Client: The target is a bacterial peptidase M15A C-terminal domain-containing protein: MKYFKMSEFNCKETGENEMDIHFLRRLDRLRELCKFPFVINSGFRSKKHSVEKVKSMPGTHTMGIAADVKVLNASQRYKLLKHAYAMGFKGIGIAKGFVHVDDRVTESKSWIY

My starting antibody Fv, numbered sequentially along each chain, is: VH: EVKLEESGGGLVQPGGSMKLSCVASRFDFYYYRLNWVRQSPEKGLEWVAQIRSKFRNYATHYAESVKGRFTISRDDSKSSVYLQMNNLRAEDTGIYYCTGSGFYNWGQGTLVTVSA VL: DIVMTQAAPSVPVTPGESVSISCRSSKSLLLGDIYFSLYWFLQRPGQSPQLLIYRAVLRDSGVPDRFSGSGSGTAFTLRISRVEAEDVGVYYCMQDLQYPYTFGAGTKLELK

The predicted pose of the binder on its target:
């Protein structure tokens, strides 16, 4: 990875990290295209994570194929969304302060928080 | 990019033992799971063993054909994974590849020949 | 164990043609309604396997866009458009949904 250290993706509650290497290589490319520093608000989530432990099925963060990327302003949000869609990230969640991207391959979905 | 290099193959008699090594040139080796995959004309590609990262307590998994005879291990300080092969049989003959998480990197392979 | 079946042991092709290679699994490879645990590899003569496609549909970095994967559940296809001489070799599918990981027997792409 050119732009990230693995520790940036550690589960915030458990410290575990089983990020998918293919997703990380794609995220590294996304960061290169977006041309602004990515701050990872959330990467890997353990099954024990407070958000994940209540789910009947593993989420994309538990599968290691998702990241929540901090966005500071409208320009960063636009660039991230533009390049994430163009690269074929099929799970895109939009929040005021971050964008969730994931590498699902089934149904493409975008949502707001 | 990650480079993987296997070593330790050669000629061995049935019932003998051999230890394969695979060294990686990657900085964050301890995050990755590692696999051994072998190839022979008779069986094609066959997954042999896996060792998980420290985050899964280095858990190990084996193909049924090698359980009890082969032991996978790793040394994260040396960026290395090993395959200890005991009680070798003719059907263990093949090219042994080391491959990592996501199967995007494969070593060049090392030949193991088990012959009487 | 999940059995991976590649029904065609070889497929002859003329350079510039498109071809499809099939793979079937004995069990659905869908994980969590999110992706398929299916890989495609090319092994050229005298070389190690090279990853082409992961999660049934995603190309690995550096793989030409003439390679594409499709399928769902238990039936998967690798499509090669405008075949080139360098595409000659054996194509394998593999699953990593559950242990033991298993490969298809391979499909050899041959020039006519």
């Amino acid at each position: 990875m050119k732009y990230f250290k693995m520790s940036e993706f550690n589960c915030k509650e458990t410290g575990e990290n089983e990020m998918d290497i293919h997703f990380l290589r794609r995220l590294d490319r996304l960061r290169e295209l977006c041309k602004f520093p990515f701050v990872i608000n959330s990467g890997f989530r353990s099954k024990k994570h407070s958000v994940e432990k209540v789910k009947s099925m593993p989420g994309t963060h538990t599968m290691g194929i998702a990241a929540d990327v901090k966005v500071l302003n409208a320009s960063q949000r636009y660039k991230l969304l533009k390049h994430a869609y163009a690269m074929g990230f099929k799970g895109i969640g939009i929040a005021k302060g971050f964008v969730h991207v994931d590498d699902r391959v089934t149904e493409s979905k975008s949502w707001i928080y | 990019e990650v480079k993987l290099e296997e070593s330790g193959g050669g000629l061995v008699q049935p019932g003998g033992s051999m230890k394969l090594s695979c060294v990686a040139s990657r900085f964050d080796f301890y995050y990755y799971r590692l696999n051994w995959v072998r190839q022979s004309p008779e069986k094609g590609l066959e997954w042999v063993a896996q060792i998980r990262s420290k985050f899964r307590n280095y858990a190990t998994h084996y193909a049924e054909s090698v359980k009890g005879r082969f032991t996978i291990s790793r040394d994260d300080s040396k960026s290395s994974v090993y395959l200890q092969m005991n009680n070798l049989r003719a059907e263990d003959t093949g090219i042994y590849y080391c491959t990592g998480s996501g199967f995007y990197n494969w070593g060049q392979g090392t030949l193991v020949t088990v012959s009487a | 164990d999940i059995v991976m079946t590649q029904a065609a042991p070889s497929v002859p092709v003329t350079p510039g043609e498109s071809v499809s290679i099939s793979c079937r699994s004995s069990k659905s490879l869908l994980l969590g309604d999110i992706y398929f645990s299916l890989y495609w590899f090319l092994q050229r003569p005298g070389q190690s396997p090279q990853l082409l496609i992961y999660r049934a549909v995603l190309r690995d970095s550096g793989v030409p866009d003439r390679f594409s994967g499709s399928g769902s559940g238990t039936a998967f296809t690798l499509r090669i458009s405008r075949v080139e001489a360098e595409d000659v070799g054996v194509y394998y599918c593999m699953q990593d949904l559950q242990y033991p990981y298993t490969f298809g027997a391979g499909t050899k792409l041959e020039l006519k």

Consultant: All structures and binding effects here are computed, not measured in a laboratory.

Client: What does VL L31R, in CDR-L1, do?

Consultant: It is predicted to improve binding and becomes the template. Arginine rests against target M63 as leucine did. Meanwhile, VL R55 gains a salt bridge to target D103 and replaces VL L58 against V105, and VH Y32 reaches M6, so the benefit may be indirect.

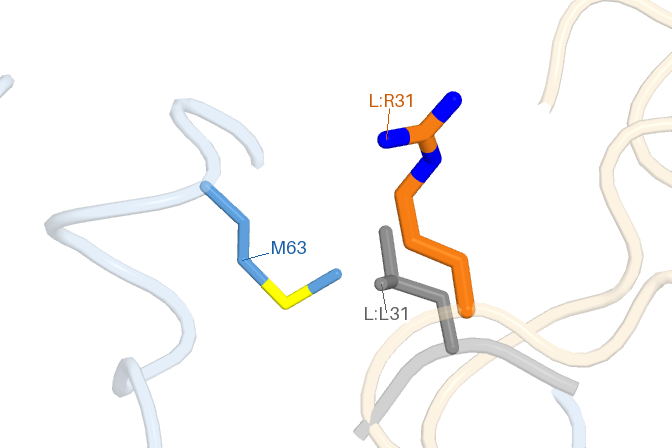
VL L31R beside target M63, with the old side chain gray, the new one orange and target residues blue. Here and below, any dashes link polar atoms that lie close in one sampled model; the text goes by what most predictions agree on, which may be fewer bonds.

Client: And VL F36Q, in the same loop?

Consultant: That is computed to be unfavorable. Phenylalanine lies against target T106, whereas glutamine only grazes V105. VL D33 and I34 also lose their backbone hydrogen bonds to T106, suggesting that the ring steadies the loop.

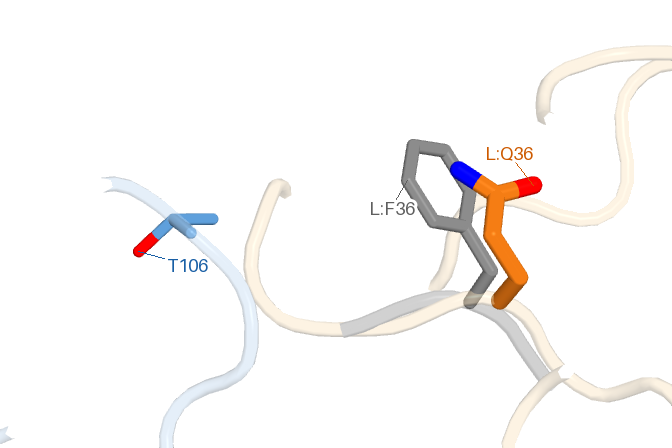
VL F36Q with target T106.

Client: What about VH Y32F in CDR-H1 with VH S53T in CDR-H2?

Consultant: The pair is predicted to improve binding, and both edits enter the template. Phenylalanine keeps tyrosine's hydrophobic contacts with target M6 and I21, and threonine, like serine, only brushes E18. VL Y35 loses target M63. These contacts don't explain the gain or single out either edit.

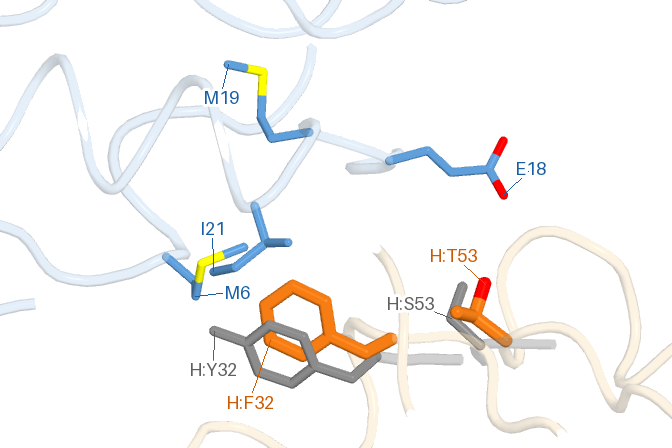
VH Y32F and S53T with target M6, E18, M19 and I21.

Client: How does VL S61A, in CDR-L2, fare?

Consultant: Predicted binding is essentially unchanged, so the template keeps serine. Either residue scarcely reaches target R25, so the hydroxyl probably contributes little.

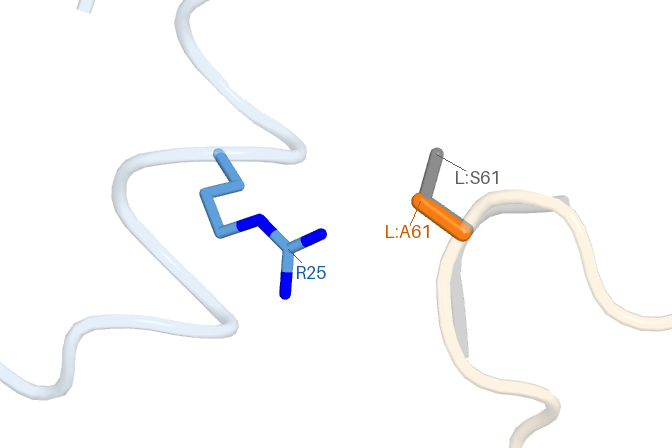
VL S61A near target R25.

Client: And VH R56N, in CDR-H2?

Consultant: This variant is predicted to impair binding. Arginine lies along target E18 and forms a salt bridge with it, while the shorter, neutral asparagine offers only a hydrogen bond. Losing charge and reach likely outweighs the return of VL Y35 to target M63.

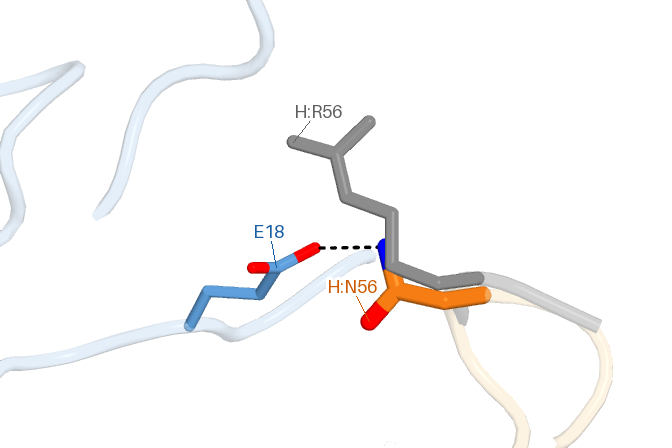
VH R56N with target E18.

Client: Suppose VL D33E and F36I in CDR-L1 join VL R55L in CDR-L2.

Consultant: Together they are computed to be strongly unfavorable. Leucine touches target V105 but cannot make arginine's salt bridges to D20 and D103. Isoleucine shifts position 36 from target T106 to V105, and VL E33 and I34 lack the backbone hydrogen bonds to T106. New contacts, including a hydrogen bond from VL Y35 to target D20, apparently cannot compensate.

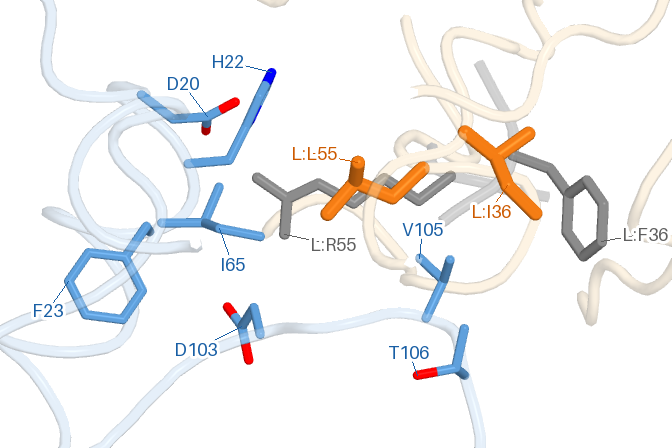
VL R55L and F36I with target D20, D103, V105, T106 and their neighbors.

Client: What happens with VH Y31S in CDR-H1, VH F55H in CDR-H2 and VL R55K?

Consultant: They are predicted to impair binding greatly. Serine keeps target M6 but loses N17, and histidine gives up E16 and N17, merely skimming G15. Lysine bridges to target D20 but not D103. VH D28 and F32 also leave M6, although VH R33 gains a salt bridge to E18. Both weaker aromatic packing and the lost D103 pairing could contribute.

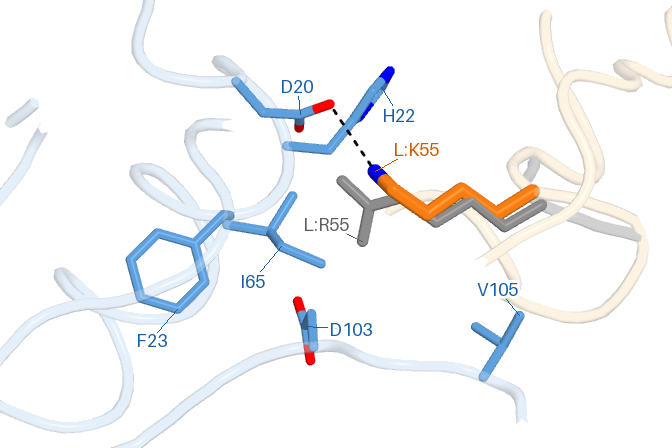
VL R55K with target D20, D103, V105 and their neighbors.

Client: Take VH D28P in CDR-H1, VL D33G in CDR-L1 and VL L58M in CDR-L2.

Consultant: This combination is computed to be favorable, and the template takes all three. Proline retains contact with target M6. Glycine preserves the hydrogen bond to T106, which needs only backbone. Methionine settles against target R26, whereas leucine hardly reached V105. VL Y35 regains target M63, while VL I34 leaves T60. Added packing or the removal of acidic side chains may help, but no edit is isolated.

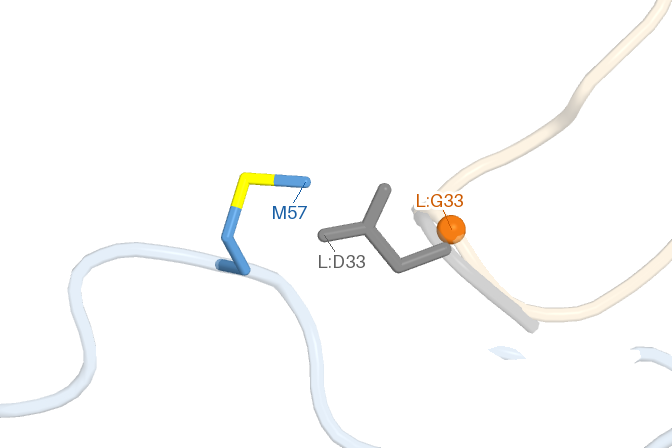
VL D33G with target M57.

Client: And VH R56K with VH N57S, both in CDR-H2?

Consultant: The computed effect is about neutral, and the template stays. Arginine now bridges to target E16 as well as E18, while lysine keeps just the packing and salt bridge at E18. Neither residue at 57 makes lasting contact. A long, positive side chain reaching E18 seems sufficient.

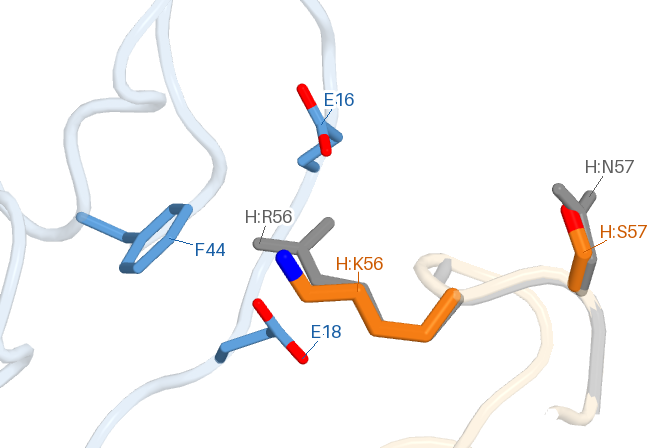
VH R56K and N57S with target E16, E18 and F44.

Client: What does VH Y31R do alone?

Consultant: It is computed to be highly unfavorable. Arginine still touches target M6 and adds a hydrogen bond to N10, but loses N17. Tyrosine's flat ring probably fits between M6 and N17 better than a flexible, charged chain.

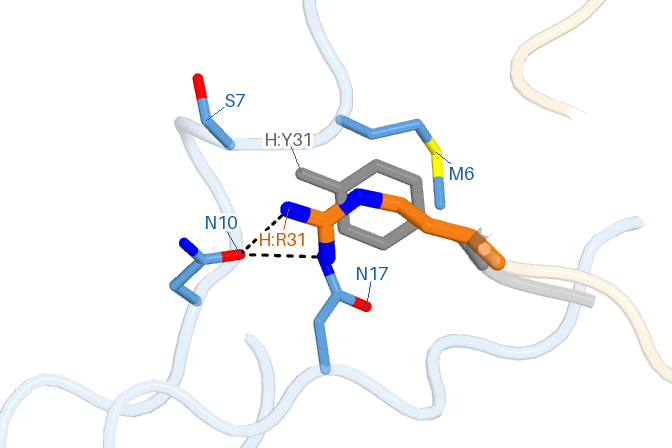
VH Y31R with target M6, S7, N10 and N17.

Client: How about VL Y35K, in CDR-L1?

Consultant: Lysine there is predicted to impair binding. Tyrosine covers target M63, I65 and V105. Lysine keeps I65, forms a salt bridge with D20 and hydrogen-bonds to the M63 backbone, but VL G33 loses its bond to target T106 and VL I34 leaves R104. This hydrophobic patch appears to prefer a ring over new polar bonds.

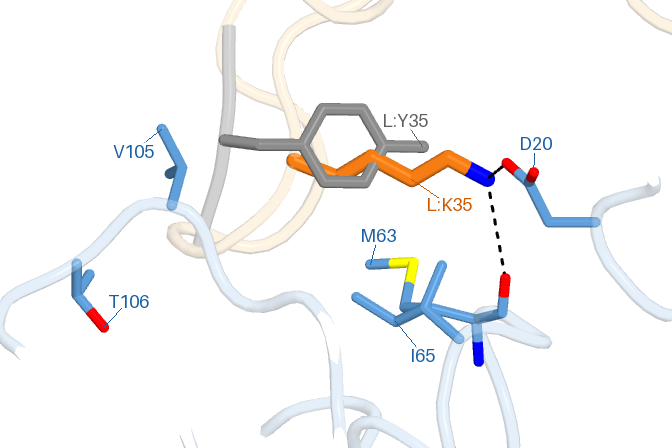
VL Y35K with target D20, M63, I65, V105 and T106.

Client: Consider VH F32P, with VH S101N and G102Y in CDR-H3.

Consultant: The set is computed to be unfavorable. Asparagine packs against target I21, which serine only grazed, and bonds to the M19 backbone. Tyrosine keeps glycine's backbone bond to H22 and adds packing on D20 and H22. However, proline abandons M6 and I21, and VH P28 and Y31 lose their contacts too. Disruption of CDR-H1 plausibly outweighs the gains.

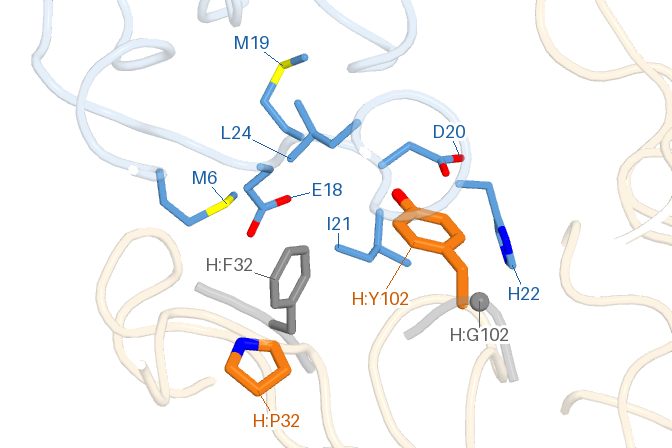
VH G102Y and F32P with target M6, D20, I21, H22 and their neighbors.

Client: And VH R56H with VL R55V?

Consultant: These are predicted to impair binding severely. Histidine still touches target E18, but a hydrogen bond replaces the salt bridges to E16 and E18. Valine keeps only V105, losing D20 and D103, and VL G33 loses its bond to target T106. Removing positive charge at both acidic patches is the likely cause.

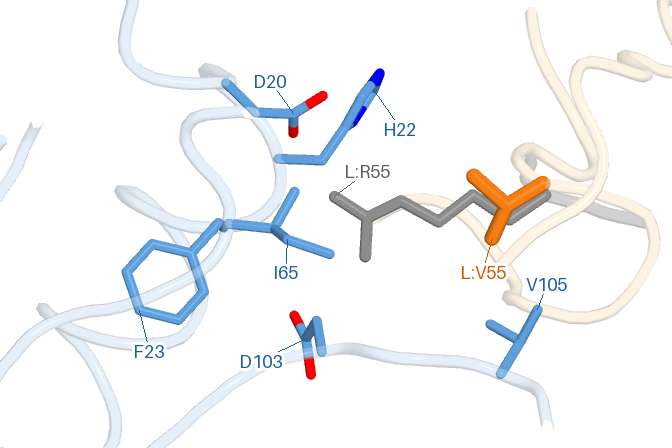
VL R55V with target D20, D103, V105 and their neighbors.

Client: What about VH Y31V and F32L, with the framework edit VL Y54A?

Consultant: The variant is computed to be very unfavorable. Valine keeps target M6 but not N17, and leucine holds neither M6 nor I21. Alanine still meets H22, with less surface than tyrosine. VH F55 also leaves target N17, and VL R55 loses packing on D103 and V105. Smaller side chains probably fill the interface poorly, though their individual effects are unresolved.

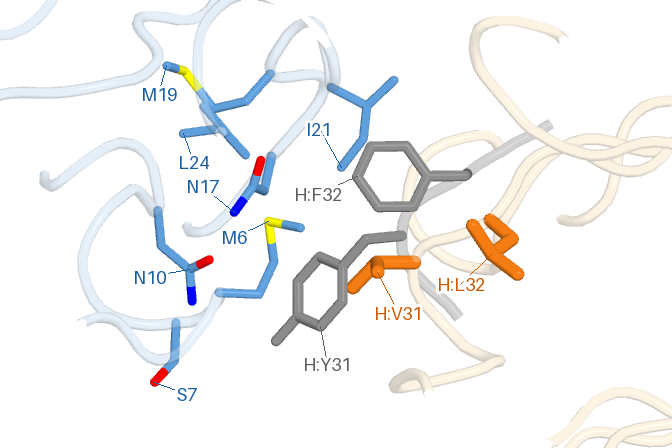
VH Y31V and F32L with target M6, N17, I21 and their neighbors.

Client: Which design comes out best?

Consultant: The template carrying VH D28P, Y32F and S53T with VL L31R, D33G and L58M. It is predicted to bind far better than the start, with a confidently modelled interface: VH: EVKLEESGGGLVQPGGSMKLSCVASRFPFYYFRLNWVRQSPEKGLEWVAQIRTKFRNYATHYAESVKGRFTISRDDSKSSVYLQMNNLRAEDTGIYYCTGSGFYNWGQGTLVTVSA VL: DIVMTQAAPSVPVTPGESVSISCRSSKSLLRGGIYFSLYWFLQRPGQSPQLLIYRAVMRDSGVPDRFSGSGSGTAFTLRISRVEAEDVGVYYCMQDLQYPYTFGAGTKLELK

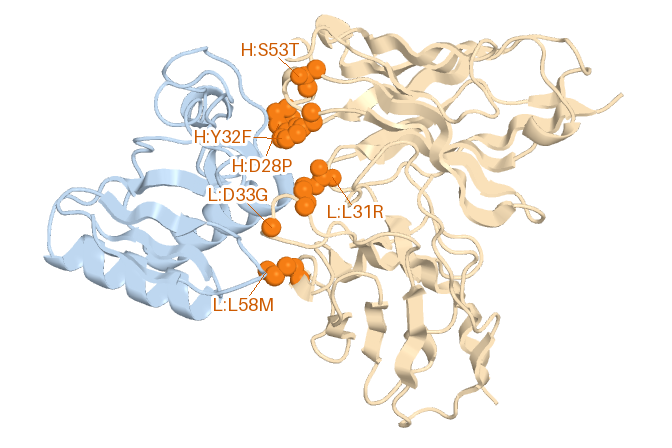
The final complex, with the target pale blue, the binder pale orange and side chains that differ from the start as orange spheres.

Client: What does this target want from a binder?

Consultant: The predictions favor aromatic rings at VH 31 and 32 against target M6, N17 and I21, and at VL 35 and 36 against M63, I65, V105 and T106. They also favor arginine or lysine at VH 56 for target E18 and, on evidence from combined edits, arginine at VL 55 for D20 and D103.

The best model also uses backbone bonds from VL G33 and I34 to target V105 and T106, and VH F55 against E16 and N17. VH R52, VH Y104 and VL D60 make contacts too, but no variant probes them.

The predictions disfavor shrinking those rings, neutralizing those charges or trading aromatic packing for an extra polar bond.